# Designing a small helical binder for an ATP synthase epsilon chain

How do you fit helices against a surface where greasy side chains, exposed backbone and charged groups lie side by side? Covering a nonpolar patch frees it from water, but covering a polar group can strip away its hydrogen-bond partners. That is the problem posed by this site on the ATP synthase epsilon chain from unclassified Elusimicrobiota, a face built mostly of strands and loops.

Target sequence: MKEKILLSIVTPEKGYLTEGKVDFVTLPALEGEMGILPGHISFVVHLKDGFLRYSSDGEEEMFAILGGFAQVDKNKVIVLAEGAELTKEIDEELARQEYQKAKDDLSKKGAAVDLDAANASLRRSSLRIKALELKGKIRRRKK

The starting design is a 76-residue minibinder that meets the target with helices 1 and 3: SKEMEQLQKMLMPLENMIVDAFEEKKAKGEASEELLEKIDAAFKAAIEFAENSESVSEEIVQTIKRDHRLYMKAIQ

A model of the two together, with the target as the first chain:
Amino acid sequence: MKEKILLSIVTPEKGYLTEGKVDFVTLPALEGEMGILPGHISFVVHLKDGFLRYSSDGEEEMFAILGGFAQVDKNKVIVLAEGAELTKEIDEELARQEYQKAKDDLSKKGAAVDLDAANASLRRSSLRIKALELKGKIRRRKK
Amino acid sequence: SKEMEQLQKMLMPLENMIVDAFEEKKAKGEASEELLEKIDAAFKAAIEFAENSESVSEEIVQTIKRDHRLYMKAIQ
């Protein structure tokens, strides 16, 4: 009989995003992609920006994750991420607009430009674009 | 290491309490003051332990400190 994992994803901005029983979880751990199966010993792992994948009823889903920590405890995985977004919900046009705006802000270097905000926006939008490329929605960039 | 194992034991209940706080906020509009105080105290204890631990990297210490600030703001 195959056990399930109860996966919860939490962020400071959006709070409790999701909870579901899944067959496995792959985490973007600092040292590399880490797979979690049911019944494991308890531990906490540091996450980097990247992709969390999980499978539910034969369907694979993917979150874009802005770093944080994950707790693994028996059959429960709690992800506390700085940011998280289900990749199928990413708006391609918005992500590209945000990316271009952040690049423009960073290249202009005016005294009024908020570099911290521009860098945060670039970090978020870059991850979103990478997610879209992985799912085959974005063709090769121009030559 | 023994220090990393102890830190993990401190962090485990903390993460559970943070989830509880978000659930209370969703259900009642705010998390109870008692729960918020427990979470704040647990963060402070984990940070102090981690700062005094030779085997805990500064990157981990800074991550716990960042989470303390961000999550306390979010659950209040």

Every structure and binding effect described here is a computational prediction, not a measurement. Each trial makes one edit to the best design so far and is compared with it.

## Along helices 1 and 3

What happens when V19T puts a hydroxyl on helix 1? The design ranks worse. The binder's Val19 rests against the target's Ile78, while the threonine variant has no reliable modelled pose. A polar group may suit that greasy neighbor poorly, but without a pose this is only a guess.

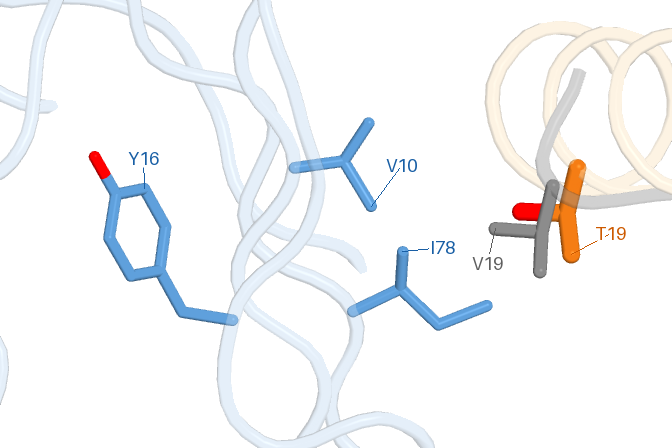
V19T is shown near the target's Val10, Tyr16 and Ile78, with the old side chain gray, the new one orange and target residues blue. Only one of the repeated predictions is pictured each time, with dashes for its possible hydrogen bonds; the text counts only contacts that most of the models share.

How does the larger ring of F22W fare? The predicted effect is negative. The binder's Phe22 lies on the target's Val10 and Gly15, and with tryptophan the complex cannot be modelled with confidence. The double ring may be too bulky here.

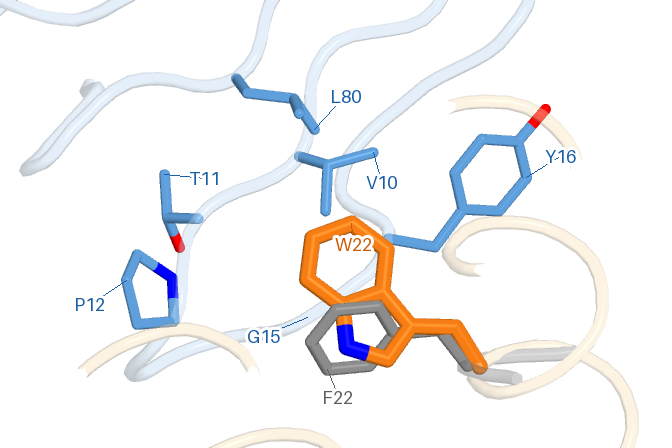
F22W, laid onto the earlier design's pose, is shown with the target's Val10, Pro12 and Gly15.

Does removing a charge from helix 3 with E59V matter? Predicted affinity is about the same. The binder's Glu59 leans on the target's His46, which valine hardly reaches, so this contact seems to contribute little.

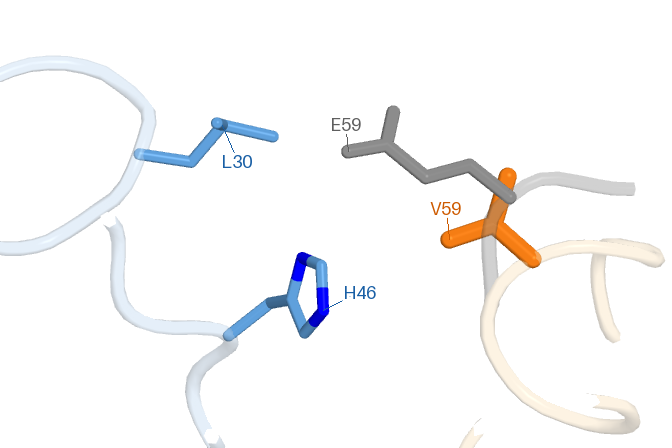
E59V is shown with the target's Leu30 and His46.

What about M12Q, which makes a side chain polar at similar length? The variant is expected to be a weaker binder. The binder's Met12 spreads across the target's Ser42, Phe43, Val44 and Gln71. Glutamine yields no dependable pose, so it may be losing that packing without finding anything to replace it.

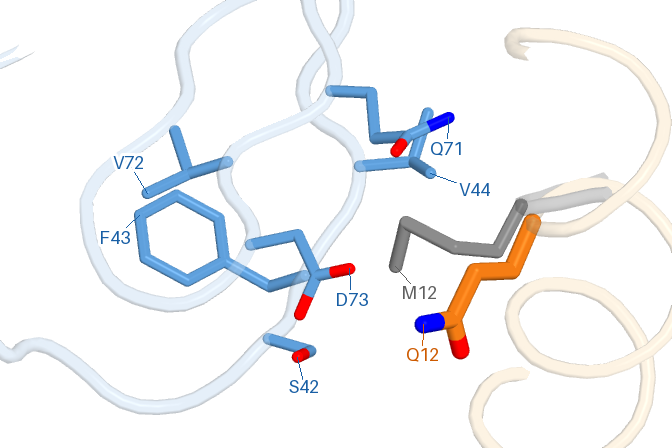
M12Q, laid onto the earlier design's pose, is shown with the target's Ser42, Phe43, Val44 and Gln71.

## Around the target's Phe69 and Leu80

What does D67L do on helix 3? Predicted affinity is much higher. The binder's Asp67 only grazes the target's Phe69, whereas leucine packs against both Phe69 and Glu82. The binder's Tyr71 also gains contact with the target's Val10. The likely reason is that a carboxylate, ill suited to an aromatic ring and an acidic neighbor, gives way to a hydrocarbon that fits the space. This becomes the best design so far, and D67L is carried forward.

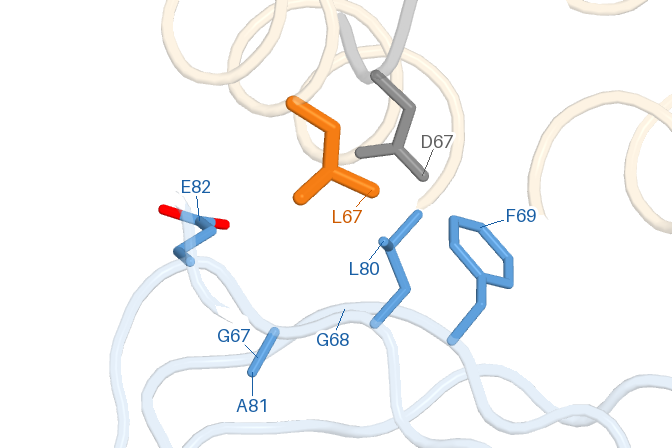
D67L is shown with the target's Phe69, Leu80 and Glu82.

Does neutralizing an acid on helix 1 with E15Q have an effect? The ranking is essentially unchanged. The binder's Glu15 touches the target's Leu80, and glutamine does the same. Removing the charge alone appears to accomplish little, and the glutamate stays.

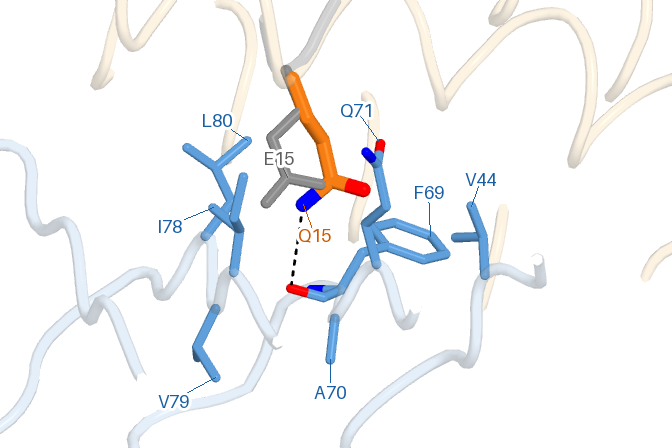
E15Q is shown with the target's Phe69, Gln71 and Leu80.

And E15M, at the same position? This design ranks better. Where glutamate meets only the target's Leu80, methionine also reaches Phe69, Ala70, Gln71 and Ile78, and the binder's Met12 gains a backbone hydrogen bond to the target's Gln71. Since glutamine makes no difference, the gain probably comes from a flexible, nonpolar chain settling onto the strands. The best design so far now carries D67L/E15M.

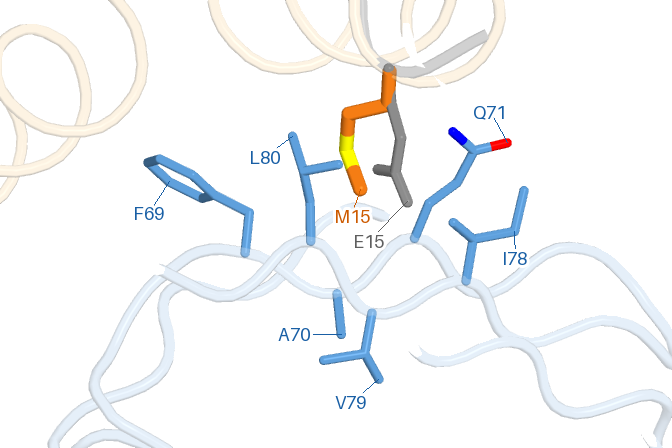
E15M is shown with the target's Phe69, Ala70, Gln71, Ile78 and Leu80.

## The loops and borders of the site

What follows from reversing a charge with R66D? Predicted affinity hardly moves. The binder's Arg66 forms a salt bridge with the target's Glu82 but also sits near the target's positive Arg123. Aspartate loses the bridge and lies close to Glu82, a like charge, while the binder's Met15 slips off the target's Ile78. With target charges of both signs nearby, attraction and repulsion may roughly cancel for either residue.

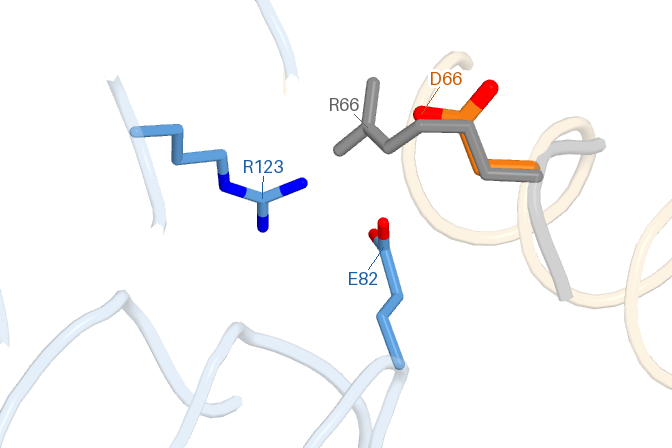
R66D is shown with the target's Glu82 and Arg123.

How does the added hydroxyl of F22Y play out? The predicted effect is neutral. Tyrosine keeps the phenylalanine's contacts with the target's Val10 and Gly15 and adds a hydrogen bond to the backbone of Pro12. That bond may merely repay the cost of taking the hydroxyl out of water. Unlike tryptophan, either single ring seems to fit.

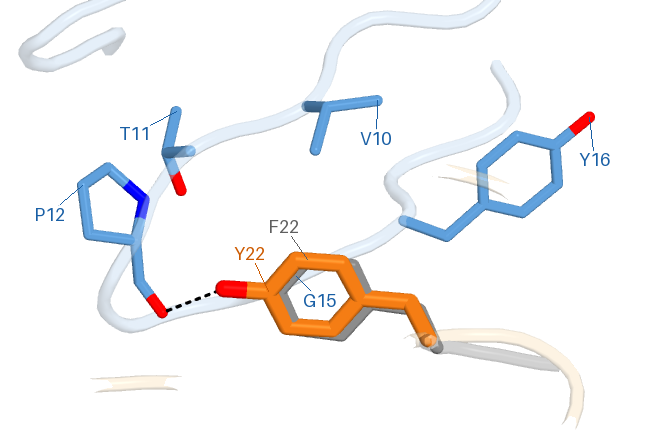
F22Y is shown with the target's Val10, Pro12 and Gly15.

What comes of lengthening a side chain with T63K? Predicted affinity is lower. The binder's Thr63 hydrogen-bonds to the target's His46 and nestles against His46, Gly68 and Phe69. Lysine touches only the target's Gly67 and Gly68. Nearby, the binder's Glu59 loses the target's His46, and its Ile60 loses Phe69. The compact threonine apparently provides a close fit that a long, charged chain cannot.

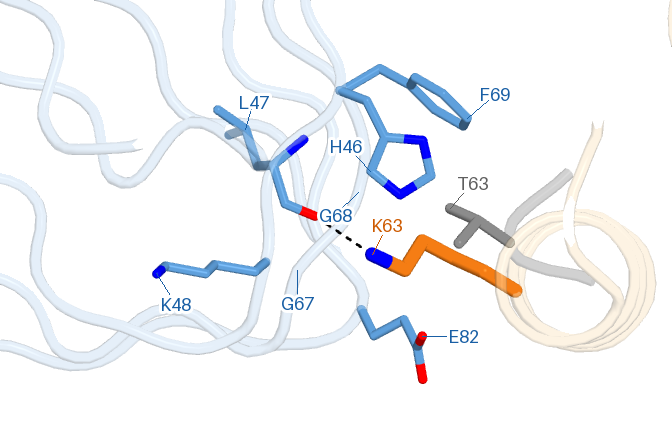
T63K is shown with the target's His46, Gly67, Gly68 and Phe69.

How does a lysine fare on helix 1, in M12K? It ranks about level with the best design so far. The binder's methionine packs against the target's Ser42, Val44 and Gln71. Lysine keeps Gln71, hydrogen-bonds to Ser42 and forms a salt bridge with Asp73, though the Val44 contact and the backbone bond to Gln71 disappear, as does the contact of the binder's Met15 with Ile78. The new polar partners plausibly offset these losses. Glutamine, tried in the starting design, cannot form such a bridge.

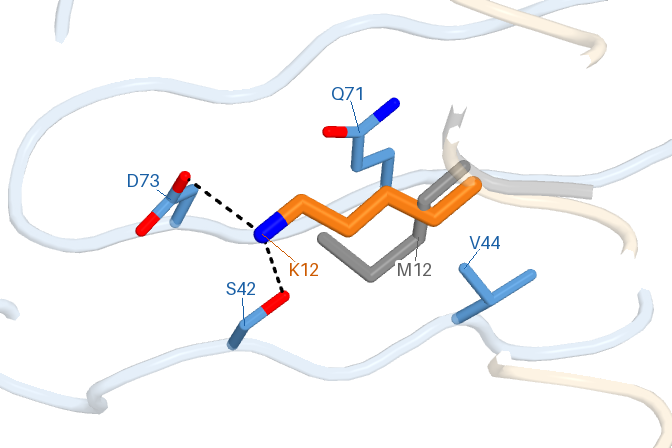
M12K is shown with the target's Ser42, Val44, Gln71 and Asp73.

## The binder's isoleucines

What does I18K do on helix 1? The variant is expected to be a much weaker binder. Isoleucine and lysine both touch the target's Leu80. Farther along, the binder's Val19 and Glu23 lose the target's Tyr16, while its Phe22 picks up Lys14. These shifts hardly explain so large a drop. Placing a charge against a nonpolar patch may be the real cost.

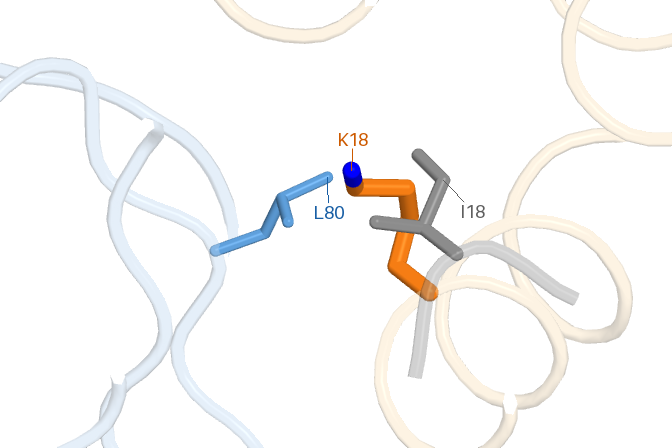
I18K is shown with the target's Leu80.

And an aromatic ring on helix 3, with I64W? It ranks far worse. Like the binder's Ile64, tryptophan packs on the target's Phe69, and it adds a hydrogen bond to His46. The binder's Met15, however, trades the target's Ile78 for Val44, while its Glu23 loses Tyr16 and its Glu59 loses His46. Changes across both helices suggest that the bulky ring disturbs how the binder sits.

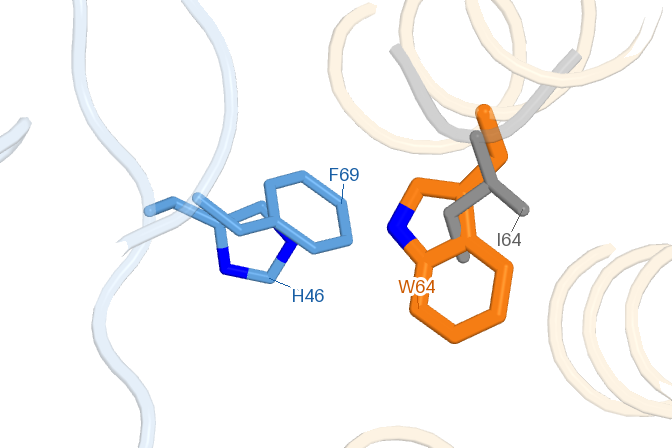
I64W is shown with the target's His46 and Phe69.

## Helix 3, from the target's Pro12 to Glu82

What happens when Y71Q takes a ring away? Predicted affinity stays about where it was. The binder's Tyr71 hydrogen-bonds to the backbone of the target's Val10 and Ala81 and packs on Val10, Thr11, Pro12 and Leu80. Glutamine retains only Pro12. The binder's Val19 and Glu23 also lose the target's Tyr16, and its Ala74 loses Pro12. Meanwhile the binder's Phe22 gains the target's Thr11, Glu13 and Lys14. This may compensate, but the contacts do not clearly explain the tolerance.

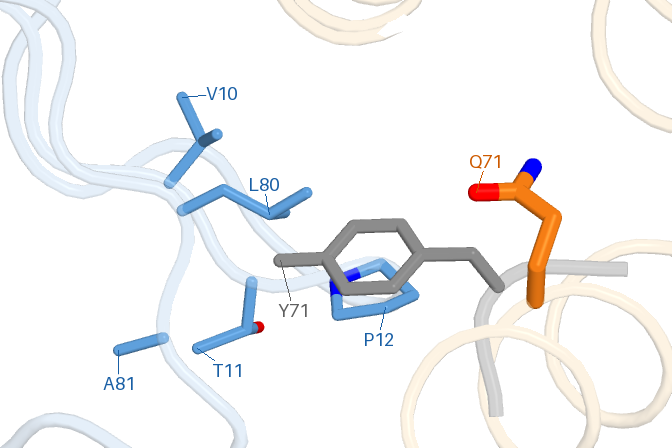
Y71Q is shown with the target's Val10, Thr11, Pro12, Leu80 and Ala81.

What if a ring is added instead, with L67Y? The predicted effect is strongly negative. The binder's Leu67 contacts the target's Phe69 and Glu82. Tyrosine extends this to Gly68, Leu80 and Ala81, with hydrogen bonds to the backbone of Gly68 and Glu82. Yet the binder's Thr63 loses the target's Gly68 and its Arg66 stops packing on Glu82, while its Met15 gains Val44. The ring may crowd a space that leucine fills comfortably. More contacts need not mean a better fit.

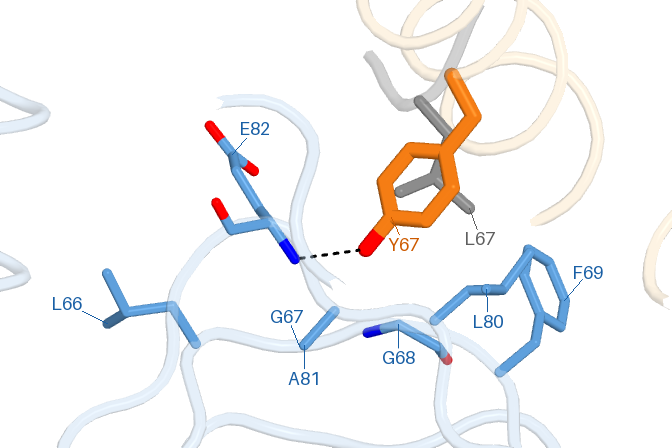
L67Y is shown with the target's Gly68, Phe69, Leu80, Ala81 and Glu82.

Does exchanging one positive charge for another, in R66K, matter? The two designs rank about equally. Lysine preserves the salt bridge to the target's Glu82 and remains near Arg123, although the binder's Leu67 no longer touches Glu82. As with aspartate, this position seems forgiving.

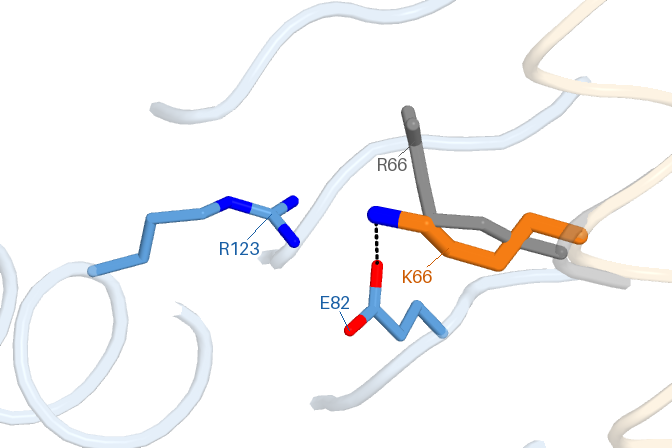
R66K is shown with the target's Glu82 and Arg123.

What is the effect of removing a hydroxyl with Y71F? The variant is expected to bind about as well. Phenylalanine keeps the packing on the target's Val10, Thr11, Pro12 and Leu80 but makes neither backbone hydrogen bond. Together with the glutamine result, this suggests that those bonds bring little net benefit.

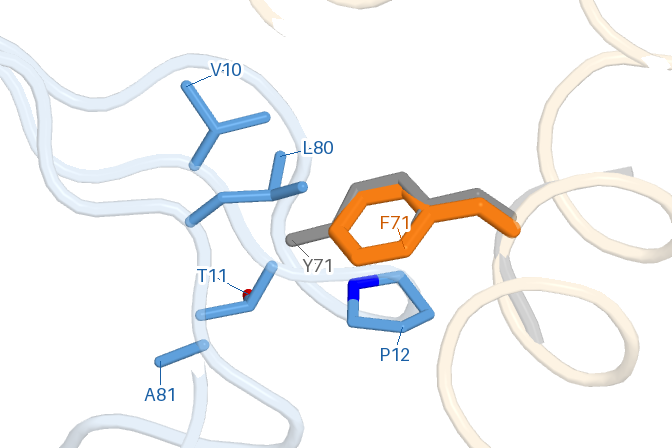
Y71F is shown with the target's Val10, Thr11, Pro12, Leu80 and Ala81.

## The whole interface

The best design overall carries D67L/E15M. It ranks far better than the starting design, and its interface is predicted with confidence.

Final sequence: SKEMEQLQKMLMPLMNMIVDAFEEKKAKGEASEELLEKIDAAFKAAIEFAENSESVSEEIVQTIKRLHRLYMKAIQ

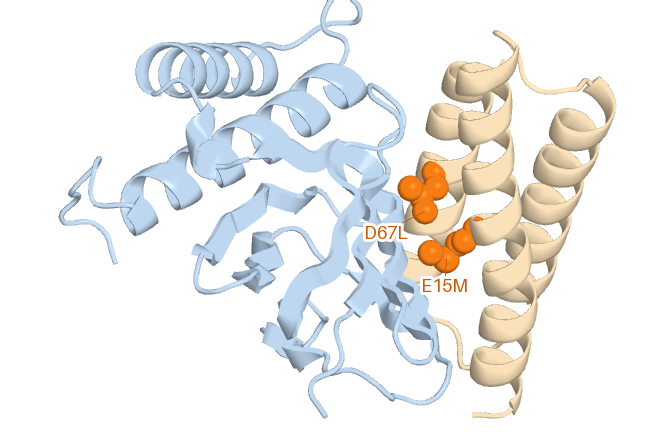
The final complex is shown with the target pale blue, the binder pale orange and the side chains changed by D67L/E15M as orange spheres.

The predictions favor covering the target's Phe69 and Leu80 with medium-sized nonpolar side chains: Leu67, Met15, Ile18 and Ile64 on the binder. Around that core, they favor the binder's compact Thr63 beside the target's His46. More tentatively, they favor valine at binder position 19, a single aromatic ring at 22, and either methionine or a salt-bridging lysine at 12. Binder positions 59, 66 and 71 tolerate the changes tried, even when a salt bridge or hydrogen bond is lost.

The predictions argue against oversized rings at binder positions 22, 64 and 67, lysine at 18 or 63, threonine at 19, glutamine at 12, and acids at 15 or 67. On this target, they reward well-sized nonpolar packing more than extra hydrogen bonds.